# An antibody Fv against an actinomycete carrier domain

The target is a carrier domain-containing protein from Actinomycetes, possibly a single domain of it. Its binding site combines hydrophobic side chains, small polar ones and several acids, spread over helices and loops.

Target sequence: MTMNGSQQVGTDVTATMIAALAQLLNRDAATIDANSRLFEDLGIDSTGVLELLMQLEAELDVEFDAETLEPNDFETVGALAAYVAKEAAA

Starting antibody: VH: QVQLQESGPGLVKPSETLSLTCTVSGGSISRYELTWIRQPPGKGLEWIGYILLGGFTLYNPSLKSRVTISVDTSKSQFSLKLSSVTAADTAVYYCATVIHERGGGGHPKIVWGHGTTVTVSS VL: DIQMTQSPSSVSASVGDRVTITCRASQGNSNSSAWYQQKPGKAPKLLIYAADILQSGVPSRFSGSGSGTDFTLTISSLQPEDFATYYCQQKSSTGTTFGQGTKVEIK

Structure prediction before any mutation:
């Protein structure tokens, strides 16, 4: 039974997202944190964003409602993780 | 199967705004990368820009000041507006989409529209 | 913006010839690269994506290879229907760029 407090869910999603990004971008997970900017710092492209979200949907067994995403959700790892955690809790 | 069809005026006057719509059938537009590409007569392909999940847009720097791409998920459409056109904007305009299906192994499916010719002339 | 060098700009070749086209991109990675074929009056057709993955329905005489941002399209034995213009494409965090094209013509 997984603890699903708002803070614990957000922390678990951030760690999962960092691991997924490290794999997708072939870089050391230690170089990625919540303040990392997805495009400017990590250099992700649109293919990588779509693959990341699909991987998270599979790992968390959820479907994200793309209509609730906003441009600011893509600014940093932390912003996107917060969005994902909110969608997973629903 | 996902299919794309461009629509809009074929003739646009200089200094006006070129406005095109792409209608997507056979799939869910909200989860795709939605792209506009153009090809001037006798020349190569030029990427205009895309709109991605949640309204994230990225534009060709040479066009960025004049271009807007938007989506209407309720109509399953996305659009291109290019302002202040000149004869240099005469081209075939294509819409295209990159689809990443859930559980599909992460490999994209790319679908192009048929293209629509836009001529900028007085 | 992605700087792209596609070469050659044209190839004059005979049926049965081996044709090789190259692209060099200033940034991006092989997961976000592609090769397209375009015939006059038609939309481009995807041949190869992710440097070396053949799109479904594309003949096996087409192949791709790539290392980092350098990638190559090869036609092992040119057929009459292969006379067309070929474009590479690369994505990155700053956008998408097509190569300028390579016209493959009958000799």

Numbering runs sequentially along each chain. Binder residues carry VH or VL; all others are the target's. Every structure and binding change here is a computed prediction, not an observation. Each variant is built on, and compared with, the baseline: the best design so far.

## The hydrophobic surface

Q: Does VH F56G/VL S93Y improve binding, or is it a liability?

A: It is a large predicted liability. In the baseline, VH F56 lies against F39 and F74, and VL S93 against F39 and G43. The variant cannot be placed reliably. Losing one ring and crowding in another could both disturb the surface around F39.

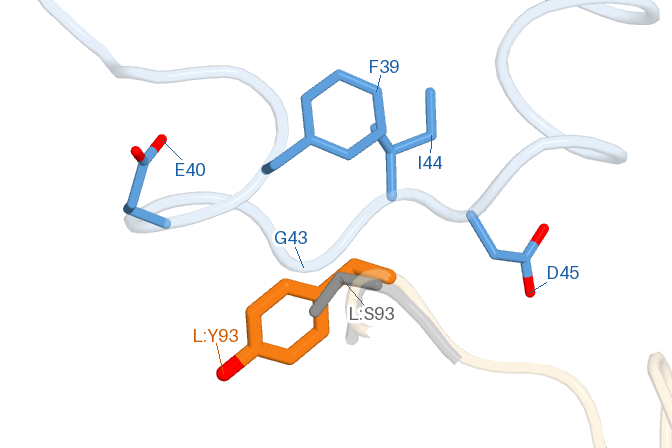
VL S93Y near target F39, G43 and D45, overlaid on the earlier pose, with the old side chain gray, the new one orange and target residues blue. Throughout, dashed lines are the polar contacts of just the one model drawn; the discussion ignores those that don't recur across predictions.

Q: Would VH L53M be preferred over the baseline for engaging the target?

A: Yes, it is predicted to bind better and becomes the baseline. The leucine touches target L53 and L69; methionine keeps both and adds F64 and A66. Its longer, flexible side chain probably fits this hydrophobic patch more fully.

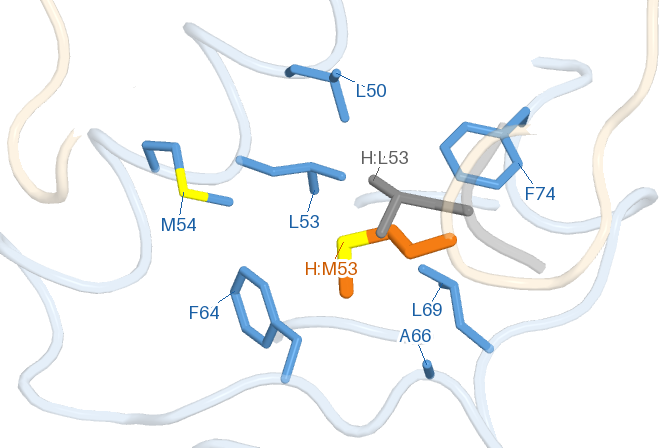
VH L53M among target L53, F64, A66 and L69.

## The CDR-H2 and CDR-H3 loops

Q: After VH G54P/G103D, does binding go down?

A: Yes, predicted binding drops sharply. VH G54 grazes A66, L69, E70 and P71, whereas proline brushes only A66. VH D103 lacks the glycine's backbone hydrogen bond to M54, and VH M53 loses F64. Proline may constrain the loop, and aspartate may be repelled by this acidic target.

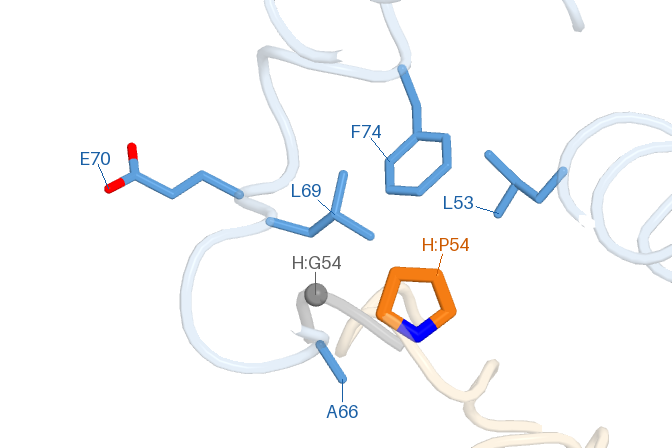
VH G54P near target A66, L69 and E70.

Q: Could VH L52K/G103T weaken the interaction?

A: Yes, it is expected to weaken it greatly. Before the swaps, VH L52 rests against S46 and VH G103 bonds to the M54 backbone; afterward, no dependable pose emerges. Burying lysine's charge could be costly, though this pair alone cannot assign blame.

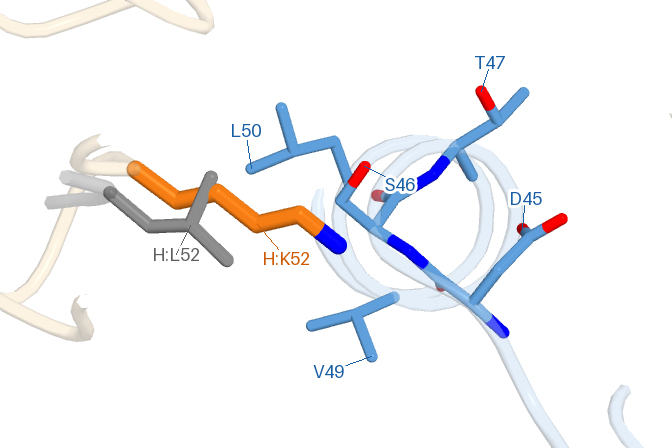
VH L52K near target S46, V49 and L50, overlaid on the earlier pose.

Q: If I introduce VH G54E/G105D, what happens to binding?

A: Modelled binding decreases steeply. VH G54's light contacts and VH G105's backbone hydrogen bond to E51 disappear, and neither acid finds a lasting partner. The pose shifts and VH M53 leaves F64. Repulsion is plausible, since the glycines sit near E70 and E51.

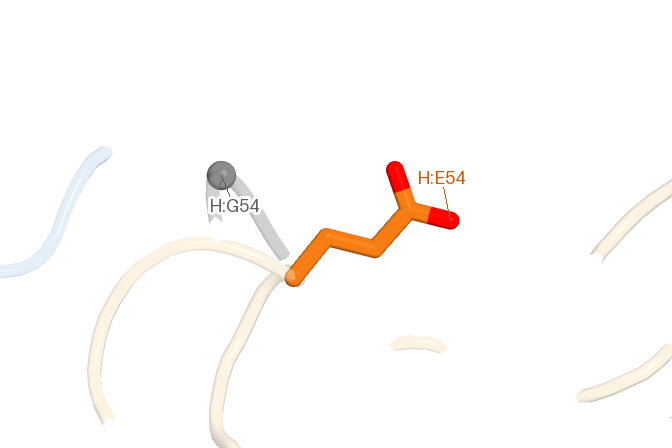
VH G54E, with the old binder overlaid on the new pose and no target residue close enough to draw.

Q: Is binding better after VH Y50F/G55R, or not?

A: It is predicted to be far worse. VH F50 keeps the tyrosine's contact with S46. Where glycine only skims P71, VH R55 forms a salt bridge with E70 and hydrogen bonds to the E67 and L69 backbones. VH F56 gains P71 but loses F39, VH M53 loses F64, and VL S93 loses G43. The new polar bonds apparently cannot repay the disturbed packing.

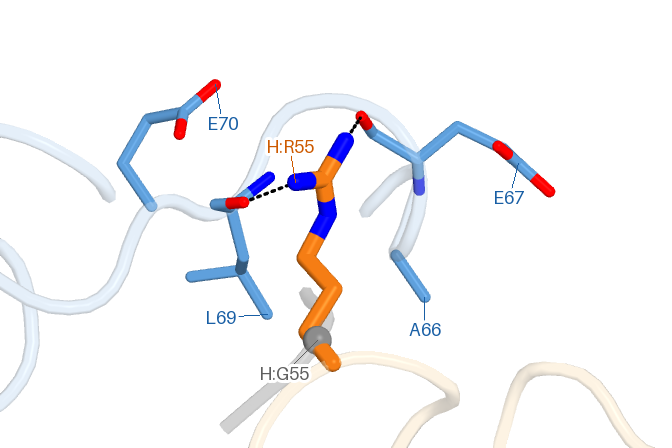
VH G55R beside target E67, L69 and E70.

Q: Does VH F56L/G103T help binding, or hurt it?

A: It improves predicted binding, and both swaps join the baseline. VH L56 reaches F39 and F74 as phenylalanine does, so a ring seems unnecessary there. VH T103 gives up the backbone bond to M54, while VH R102 gains a salt bridge with E57. Neither swap can be credited alone, but threonine's acceptability here casts suspicion on VH L52K in the earlier pair.

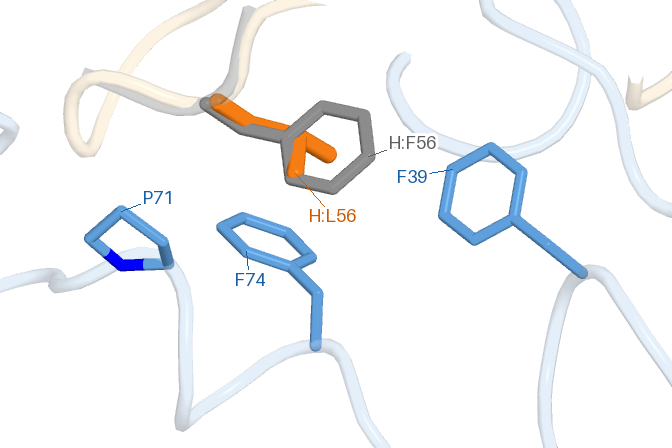
VH F56L beside target F39, P71 and F74.

## The acidic edge and the L69–P71 stretch

Q: Would VH R102E/G106L be preferred over the baseline?

A: No, the baseline is predicted to bind far better. VH R102 makes salt bridges with E57 and E63; glutamate holds no stable contact. Unlike the unengaged glycine, VH L106 touches L24, I44 and G48 and bonds to the L24 backbone, but in a different pose. Reversing the charge beside two acids probably removes an anchor.

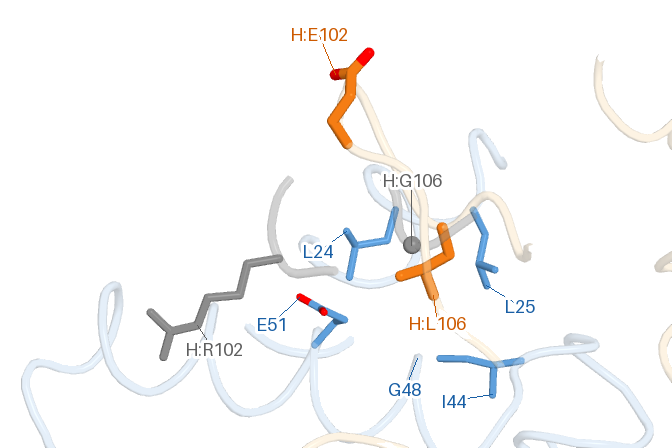
VH R102E/G106L with target L24, I44 and G48, the old binder overlaid on the new pose.

Q: Does binding fall after VH R31N/G54Y?

A: Yes, computed binding falls a long way. VH R31 pairs with E57 and hydrogen-bonds to the F64 backbone, while asparagine merely grazes A66. VH Y54 makes firmer contact with L69 than glycine does, but VH M53 loses A66 and L69, and VH L52 loses V49. Both the missing charge and the added bulk may contribute.

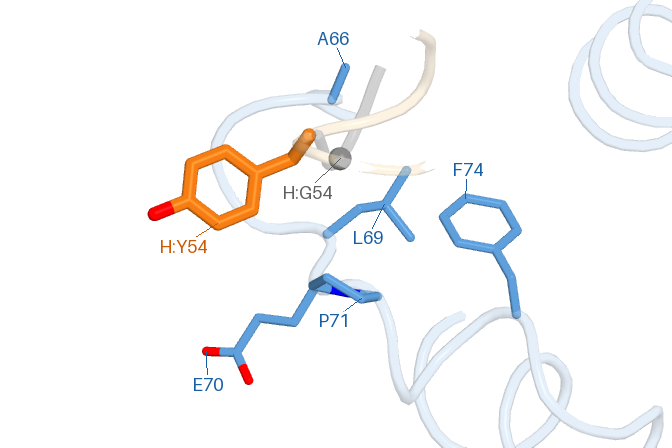
VH G54Y near target A66, L69 and P71.

Q: Could VH G54F/G106N weaken the interaction?

A: Yes, predicted binding is weaker. VH 106 has no consistent target contact as either residue. VH F54 turns glycine's glancing contacts into packing against L69 and F74, while VH M53 loses L69 and VH L56 loses F74. The ring seems to compete with its neighbors for the same surface.

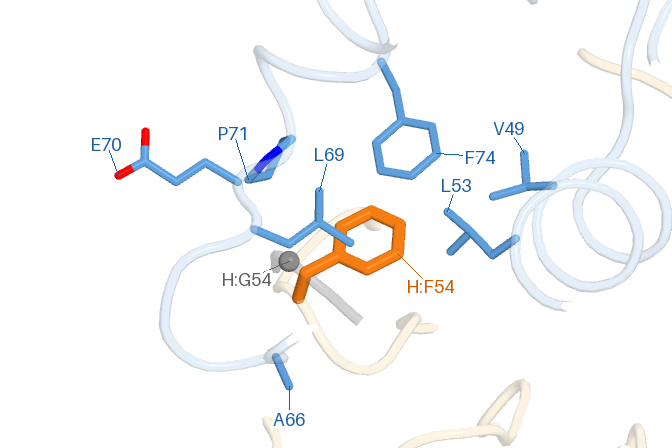
VH G54F beside target L69 and F74.

Q: What happens to binding if I make VH R31S/G55M?

A: It decreases in the prediction. Serine gives up VH R31's bonds to E57 and F64 and only brushes L50. VH M55 spreads across L69, E70, P71 and F74, well beyond glycine's reach, but VH M53 loses L69. The added surface apparently does not offset these losses.

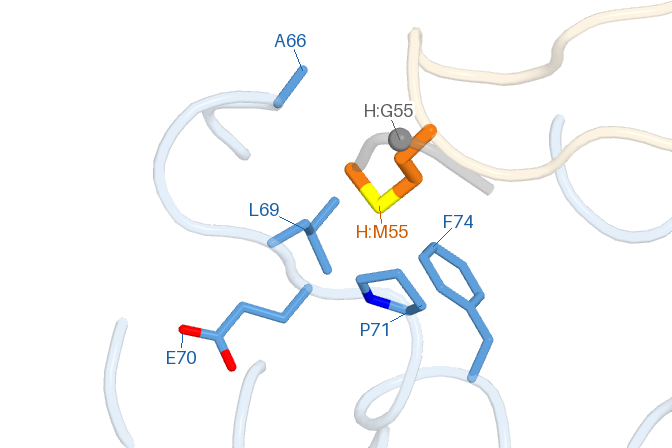
VH G55M against target L69, E70, P71 and F74.

## Around target D45, S46 and T47

Q: Is binding better after VH Y50W/I110V, or not?

A: It is predicted to be better, and both swaps enter the baseline. VH W50 retains tyrosine's contact with S46 and extends to F39, although VH R102 loses its salt bridge with E57. VH 110 has no lasting target contact before or after. The larger ring is a plausible explanation, but it is not tested alone.

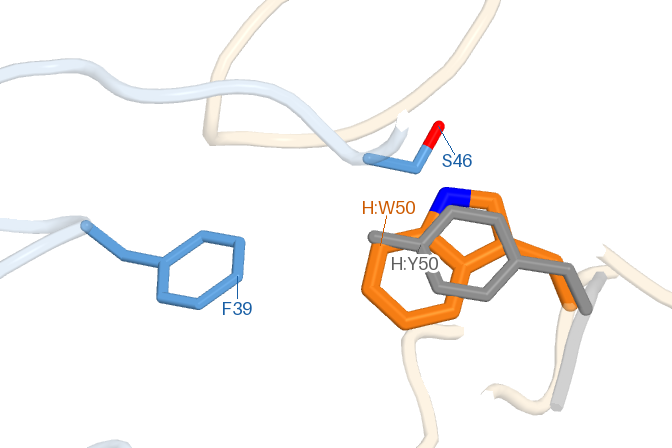
VH Y50W beside target F39 and S46.

Q: Is VH K109I/VL K91N an improvement or a liability?

A: It is a severe predicted liability. In the baseline, VL K91 lies against D45 and hydrogen-bonds to S46 and T47, while VH K109 has no regular target contact. The variant yields no trustworthy pose. Removing two positive charges may reduce attraction to the acidic target.

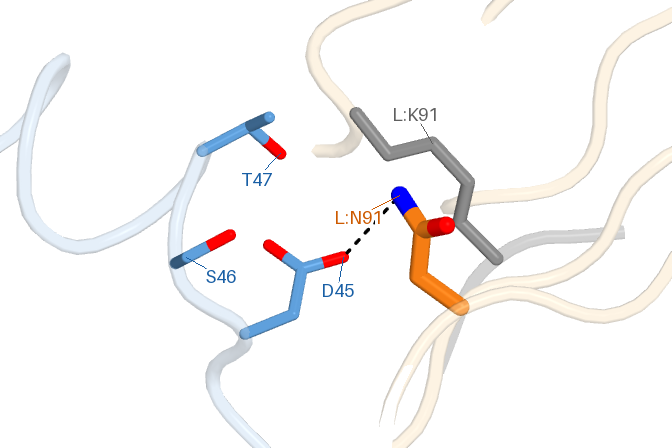
VL K91N near target D45, S46 and T47.

Q: Would VH L34N/VL K91N be preferred over the baseline?

A: No, predicted binding is about the same, so the baseline stays. VL N91 still touches D45 but lacks lysine's bonds to S46 and T47. VH 34 remains unengaged, and VH R102 regains its salt bridge with E57. VL K91N can thus be tolerated, which implicates VH K109I or that particular pairing in the previous variant, though the contacts do not show why.

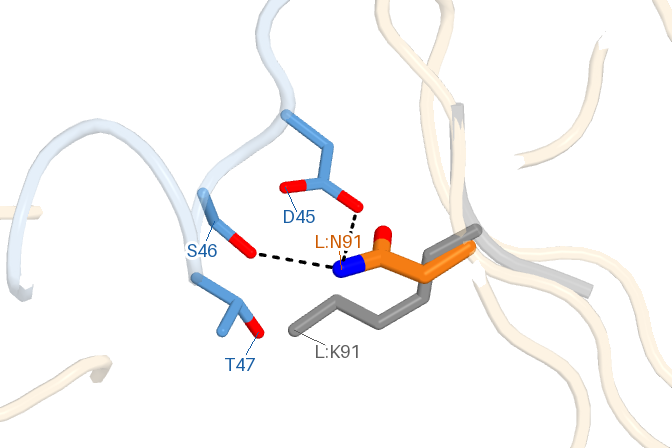
VL K91N beside target D45, S46 and T47.

Q: After VH E33T/R102Q, does binding go down?

A: Yes, it is expected to go down greatly. VH T33 touches and hydrogen-bonds to S46, as glutamate does. VH Q102 loses arginine's salt bridge with E63 and its bonds to the E57 and V62 backbones. The pose shifts, parting VH W50 from F39, VH L52 from V49 and VH M53 from A66. Losing the arginine is the likelier cause, though it is not isolated.

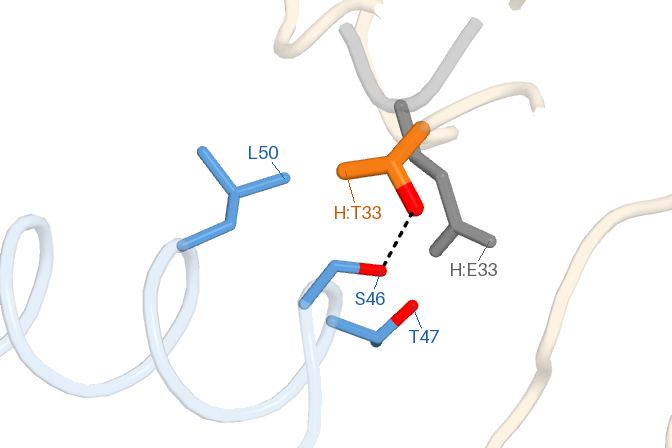
VH E33T near target S46, T47 and L50.

## The resulting interface

The best design carries VH Y50W/L53M/F56L/G103T/I110V, with VL unchanged. It is predicted to bind far better than the start, through a confidently modelled interface.

Final sequence: VH: QVQLQESGPGLVKPSETLSLTCTVSGGSISRYELTWIRQPPGKGLEWIGWILMGGLTLYNPSLKSRVTISVDTSKSQFSLKLSSVTAADTAVYYCATVIHERTGGGHPKVVWGHGTTVTVSS VL: DIQMTQSPSSVSASVGDRVTITCRASQGNSNSSAWYQQKPGKAPKLLIYAADILQSGVPSRFSGSGSGTDFTLTISSLQPEDFATYYCQQKSSTGTTFGQGTKVEIK

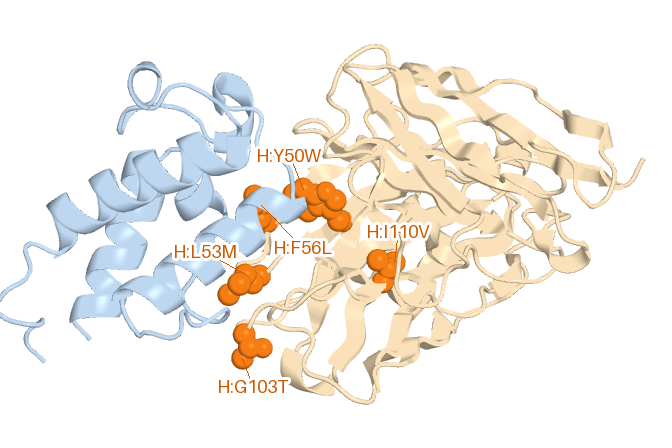
The whole final complex, with the target pale blue, the binder pale orange and side chains that differ from the start as orange spheres.

The predictions favor a hydrophobic CDR-H2: tryptophan at VH 50 against F39 and S46, leucine at VH 52 against S46, V49 and L50, methionine at VH 53 against target L53 and A66, and leucine at VH 56 against F39, P71 and F74. Only the methionine's benefit is shown by a single swap.

They also favor arginines at VH 31 and 102, facing E57 and E63, and glycines at VH 54 and 55. Every variant replacing one of these fares worse, though always alongside a second swap. VH H100 covers T47, L50 and M54, while VH E33, VL S32 and VL K91 hydrogen-bond along D45–T47, where the lysine appears replaceable.

The predictions argue against new acids in CDR-H2 or CDR-H3, a charge at VH 52, and bulky side chains that gain contacts at their neighbors' expense.